Client: What is the target, and where does the binder sit on it?

Consultant: It is a metal-dependent transcriptional regulator from Oscillospiraceae, possibly just one domain of the protein. The site lies on helices and loops near the end of the chain, where leucines, valines and an isoleucine mingle with polar and charged side chains. Every structure and binding effect we discuss is inferred by computation, not observed in an experiment.

Client: Here are the sequences.

Target: MSAPMSTARLRYLLTIYQLGQGGPVRSVQIADRLDVTRASVNRMLAVLTREQVVQKEHYGRVQLTAQGLELASRCWRQYSDLCQVLESRLDLPAEQLSSQAIAVVADLGPDGVQGILDSVGRPA

Starting binder: MKEYEKNLSPKELKELAAVRIVIIELLADALSKTKDPEERKNIIKVIPIYLKKLKEIIEKMEEKKEEQ

Predicted complex (target, then binder):
């Protein structure tokens, strides 16, 4: 399992995954969804490209590499399951639970989150 | 402490603390139920990290209370 990553990198990874569904995404779409500047997006995309998680395409588009797609899909499942667990325990707005779930996945890493999810099990 | 956490309102800090408390509770519960030695080792490694993160938020809440 991968080591923990920063919350910012995880947010970008999951955003690219969700927007593109495996295909290319324009950097402006990422900036709009995350409510950040295009300069910030470009800086993070450079980091993700160096880590071989994304690759640049034409016309300001990016796409997840095979490695990035595998990582993103795994993180997305854990994020989604964690959202359900937190929603069952906390009376917070859904948007806030989503944001905090992303932070938790980033902080604990895949092994830590999986430990929680395994212990909670499936609802009966 | 993340930069965005430094500028959170008292309400937002309280909510973040609540999330971290729930995660610590879930980690403790997982440790009590998990028999696989490797999985137990991973949980034990993570618990102190999250306790530190909770302490940082609580300390920030106290700082903002004193500033008011």

How do they meet?

Consultant: The binder's second helix lays Val19, Val22, Ile23, Leu26 and Leu27 across a surface that includes the target's Leu90, Val104 and Ile116, while its Glu15 hydrogen-bonds to target Gln96. On the third helix, binder Val46 meets target Leu108, and binder Tyr50 and Lys53 engage target Asp107.

Client: The first design carries L16P. What happens?

Consultant: Predicted binding is weaker than for the starting binder. Leucine and proline both just graze the target's Gln100, but farther off, binder Tyr50 loses its hydrogen bond to target Asp107. Proline lacks the amide hydrogen needed inside a helix, so it may disturb how the binder presents its other residues.

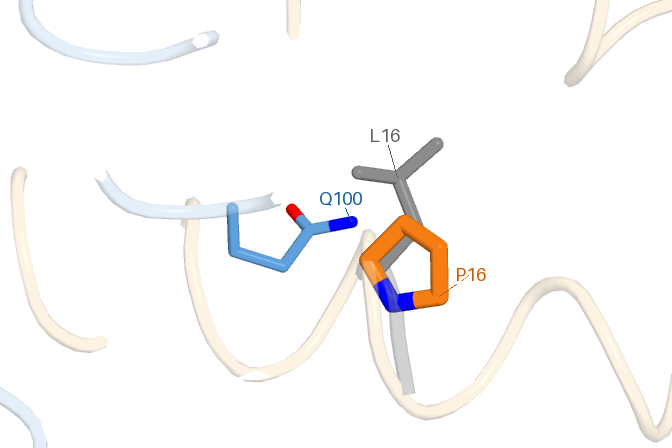
L16P is shown near target Gln100, with the old side chain gray, the new one orange and target residues blue. The close-ups each come from a single predicted structure, whose polar contacts are dashed; some don't hold up in repeat predictions, and the text doesn't count them.

Client: What about E15Y together with L26I?

Consultant: The pair weakens predicted binding. Binder Tyr15 lies against target Leu92, Pro93 and Gln96, but lacks the glutamate's hydrogen bond to Gln96. Binder Ile26 keeps target Ile116 and adds Val120. The lost bond or the fit of isoleucine could be responsible, and this design cannot separate them.

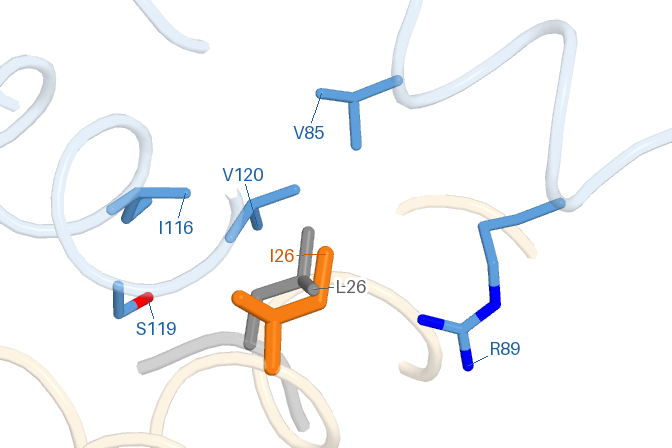
L26I is shown with target Val85, Arg89, Ile116, Ser119 and Val120.

Client: And L26F alone?

Consultant: Predicted binding is weaker, so the starting binder is still the best design so far. Where leucine meets target Ile116, phenylalanine also reaches Val85, Arg89 and Val120. The wider contact does not explain the loss, though a rigid ring may fit awkwardly here.

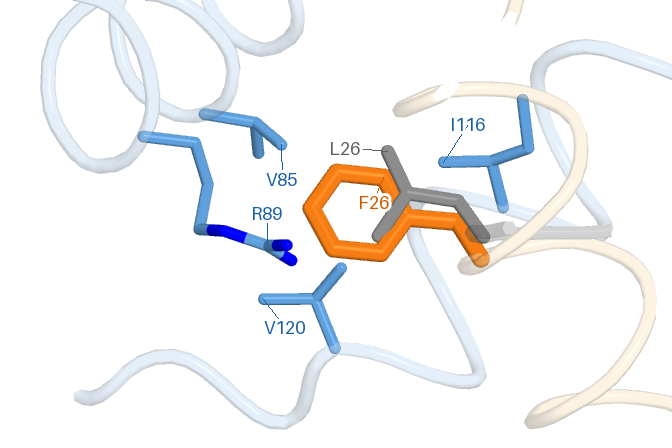
L26F is shown among target Val85, Arg89, Ile116 and Val120.

Client: How does A18Q fare?

Consultant: Predicted binding is about the same, and the mutation is not kept. Binder Ala18 only brushes target Leu90, and glutamine brushes Leu90 and Leu92. Its amide finds no partner beside these nonpolar residues.

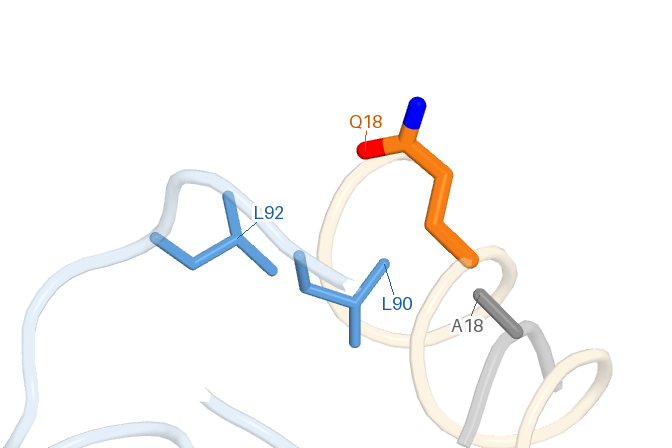
A18Q is shown beside target Leu90 and Leu92.

Client: What do E15L and E39Q do together?

Consultant: They leave predicted binding essentially unchanged, and neither is kept. Binder Leu15 gives up the hydrogen bond to target Gln96 and makes only glancing contacts nearby. Binder Gln39 removes a negative charge that sits close to the target's negative Asp118. A loss and a gain may cancel, or both may matter little.

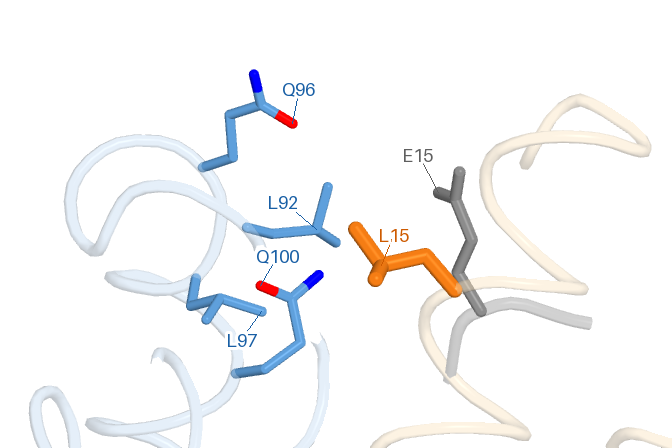
E15L is shown with target Leu92, Gln96, Leu97 and Gln100.

Client: What happens with L26Q?

Consultant: Predicted binding is much weaker. Glutamine touches target Val85 instead of Ile116, and binder Ile23 loses its contact with Ile116 too. A polar amide is probably costly on this nonpolar patch. Alongside the isoleucine and phenylalanine designs, this suggests that both the greasiness and the shape of leucine matter.

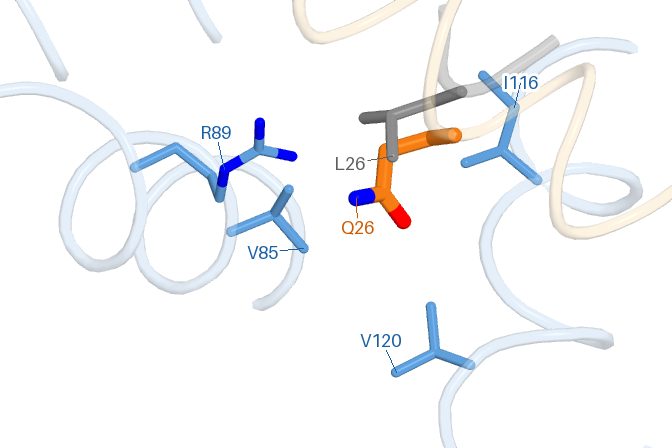
L26Q is shown among target Val85, Arg89, Ile116 and Val120.

Client: And E39P?

Consultant: There is no real change in predicted binding, so we stay with the starting binder. Proline removes the like-charge pairing with target Asp118 and skims Asp111. Elsewhere, binder Tyr50 gains contact with target Val104, while binder Lys2 loses its salt bridge to target Asp107 and binder Glu15 its bond to target Gln96. Again, removing this charge brings no net benefit.

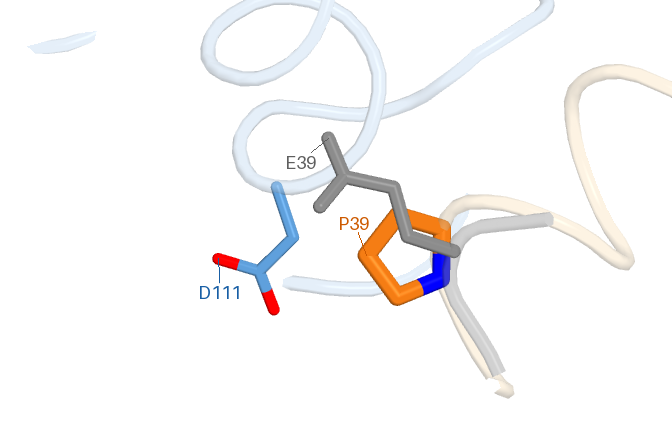
E39P is shown near target Asp111, with the old binder laid onto the new pose.

Client: What about E15N with V46Q?

Consultant: Predicted binding is stronger, making this the best design so far, and both mutations carry forward. Binder Asn15 keeps the contact with target Leu92 and the hydrogen bond to Gln96, and now also rests against Gln96. Binder Gln46 meets target Leu108, as valine does. Elsewhere, binder Ala30 gains contact with target Ile116, and binder Lys33 bonds to the backbone of target Ser119. The binder may be settling differently, but neither mutation can take the credit alone.

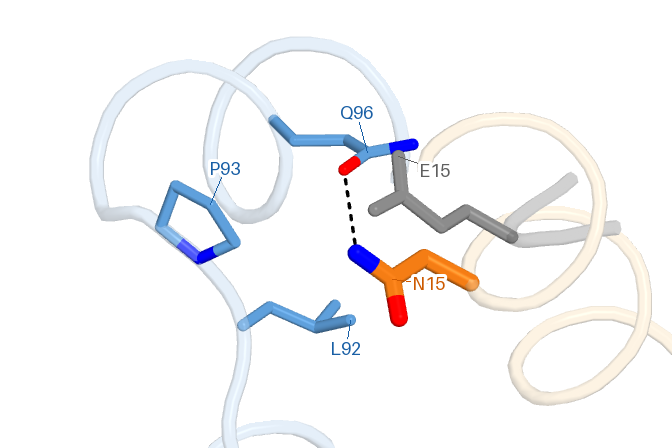
E15N is shown with target Leu92, Pro93 and Gln96.

Client: On that design, what do E25D and A30V do?

Consultant: Predicted binding holds about level, and neither is kept. Binder Asp25 forms the same salt bridge to target Arg89 as glutamate, and binder Val30 meets target Ile116 just as alanine does. The side chains change size while keeping their chemistry and partners.

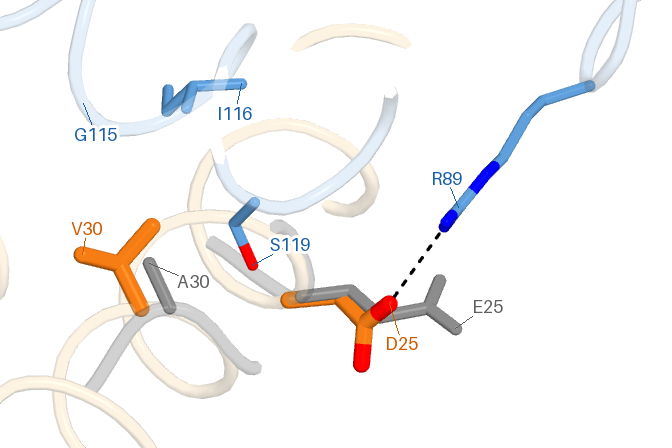
E25D and A30V are shown with target Arg89, Gly115, Ile116 and Ser119.

Client: How about A18N with Q46D?

Consultant: This pair also makes little difference to predicted binding and is set aside. Binder Asn18 takes over alanine's contact with target Leu90, and binder Asp46 keeps the contact with target Leu108. A negative charge near the target's Asp107 might seem risky, but no net penalty appears in this combination.

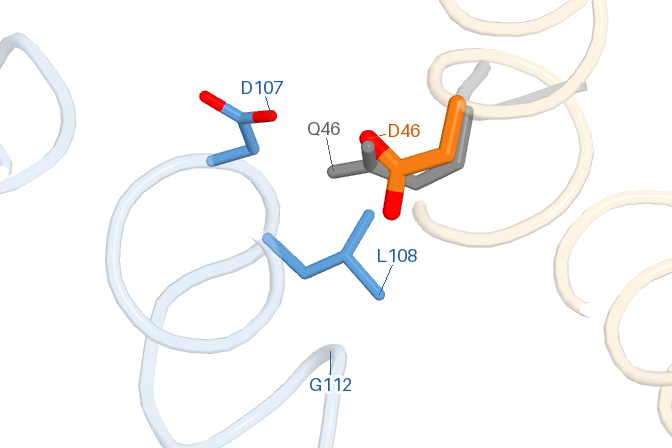
Q46D is shown with target Asp107, Leu108 and Gly112.

Client: What does I43Y do?

Consultant: It gives stronger predicted binding and joins the best design so far. Binder Ile43 has no steady contact with the target, whereas tyrosine lies against target Gly112 and hydrogen-bonds to its backbone. Glycine has no side chain, which probably lets the ring come close enough for that bond. Nearby, binder Leu27 shifts from target Ile116 to Leu108, and binder Leu26 adds target Val85.

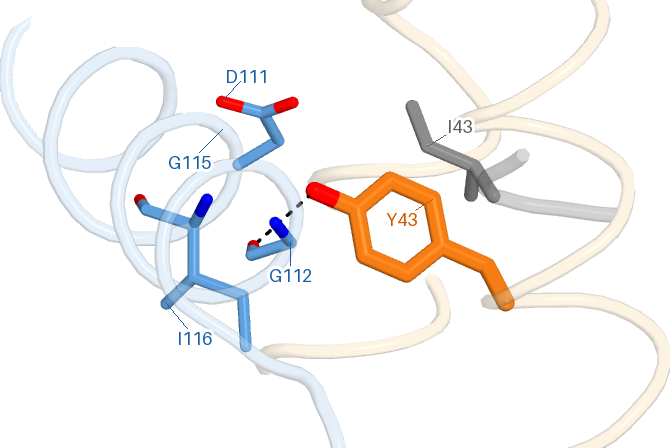
I43Y is shown with target Asp111, Gly112, Gly115 and Ile116.

Client: And K53R?

Consultant: Predicted binding is much as before, so the binder keeps Lys53. Both side chains form a salt bridge with target Asp107, and either positive group appears to serve.

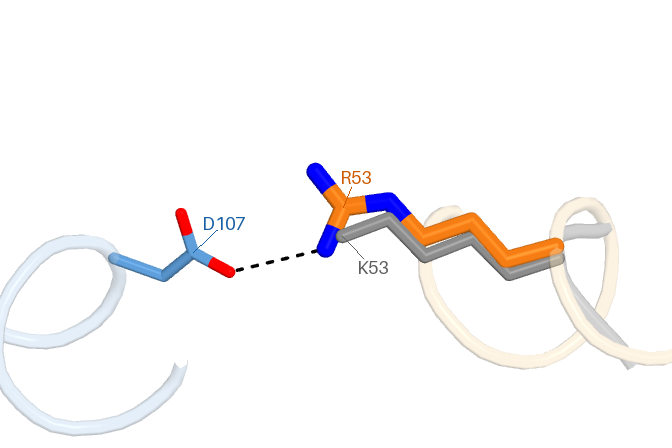
K53R is shown beside target Asp107.

Client: What happens with V19I?

Consultant: Predicted binding becomes stronger, and this is now the best design so far. Valine touches target Leu90 and Gln100, while isoleucine also reaches Leu92, Gln96 and Leu97. The extra carbon seems to fill a recess lined by leucines and the stems of glutamines. The gain comes even though binder Glu25 loses its salt bridge to target Arg89.

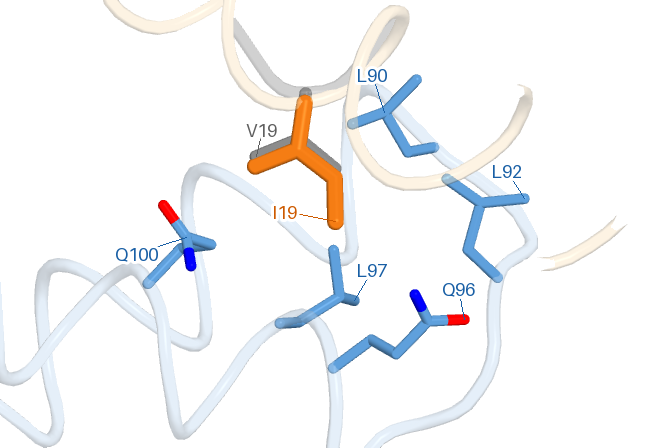
V19I is shown among target Leu90, Leu92, Gln96, Leu97 and Gln100.

Client: What about I19M at the same position?

Consultant: With methionine, predicted binding is weaker, so isoleucine stays. Methionine touches the same target residues, and binder Glu25 even regains its salt bridge, so the contacts alone do not account for the result. A flexible chain may pay more to be held still, or fill the recess less snugly than a branched one.

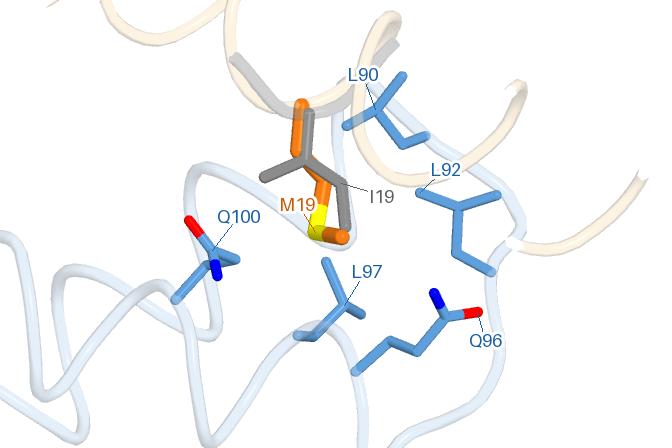
I19M is shown among target Leu90, Leu92, Gln96, Leu97 and Gln100.

Client: How do L27M and K33N fare together?

Consultant: Predicted binding hardly moves, and neither is kept. Binder Met27 preserves leucine's contact with target Leu108. Binder Lys33 bonds to the backbone of target Ser119 and Arg122, whereas the shorter asparagine bonds only to Ser119. Binder Tyr43 also trades a backbone bond to target Ile116 for contact with Leu108. This end of the site seems to tolerate some rearrangement.

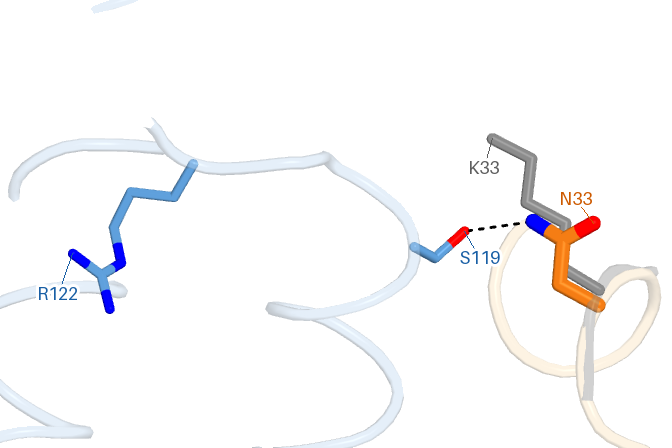
K33N is shown with target Ser119 and Arg122.

Client: And E12Q with N42L?

Consultant: The result is similar predicted binding, so the best design so far stands. The bond from binder position 12 to target Gln96 involves backbone and survives, with glutamine adding some side-chain contact. Binder Leu42 replaces asparagine's bond to the backbone of target Leu108 with nonpolar contact, and binder Gln46 loses its bond to the backbone of target Asp107. The new packing may offset the lost bonds.

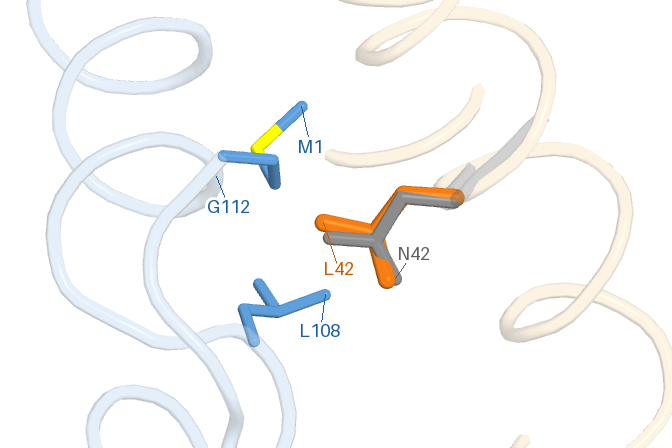
N42L is shown with target Met1, Leu108 and Gly112.

Client: What do L16Q and Q46L do?

Consultant: Together they make predicted binding far weaker. Binder Leu16 rests against target Gln100 in the best design so far, but glutamine only grazes Gln96 and Gln100. Binder Leu46 still meets target Leu108, yet its side chain cannot make glutamine's bond to the backbone of Asp107. Binder Glu12 and Asn42 also lose hydrogen bonds, and binder Tyr43 no longer lies against target Gly112. Both helices seem to lose their seating, and either mutation could be the cause.

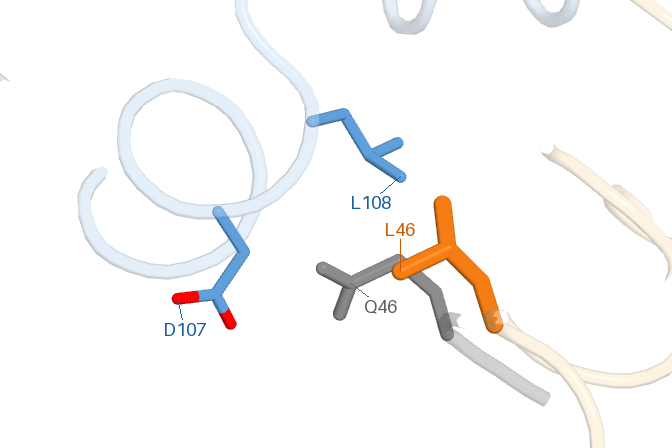
Q46L is shown with target Asp107 and Leu108.

Client: Which design is best overall?

Consultant: The one carrying E15N, V19I, I43Y and V46Q. Its predicted binding is far stronger than the starting binder's, and its interface is modelled with confidence.

Final binder: MKEYEKNLSPKELKNLAAIRIVIIELLADALSKTKDPEERKNYIKQIPIYLKKLKEIIEKMEEKKEEQ

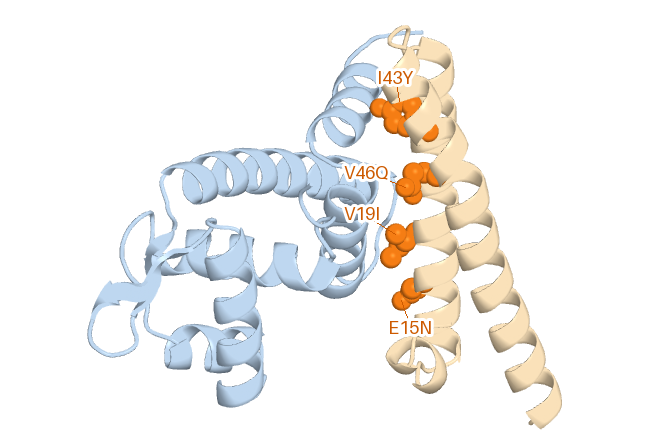
The whole final complex is shown with the target pale blue, the binder pale orange and side chains that differ from the start as orange spheres.

Client: So what does this target want from a binder?

Consultant: The predictions favor a well-fitted nonpolar stripe on the binder's second helix. That means isoleucine at 19, in the recess by target Leu90, Leu92 and Leu97, and leucine at 26, against target Val85 and Ile116. Binder Leu16, Val22, Ile23 and Leu27 complete the stripe.

Around it, they favor polar groups with definite partners. Binder Tyr43 reaches the target backbone at Gly112. Binder Asn15 and Gln46, favored as a pair, bond to target Gln96 and the backbone of Asp107. Binder Tyr50 and a positive side chain at 53 also hold that aspartate.

They disfavor proline at binder position 16, methionine at 19, and phenylalanine or especially glutamine at 26, as well as the pairs E15Y with L26I and L16Q with Q46L. Removing the charge at binder position 39 shows no predicted benefit. Throughout, the predictions seem to reward how well a side chain fits more than how much of the target it touches.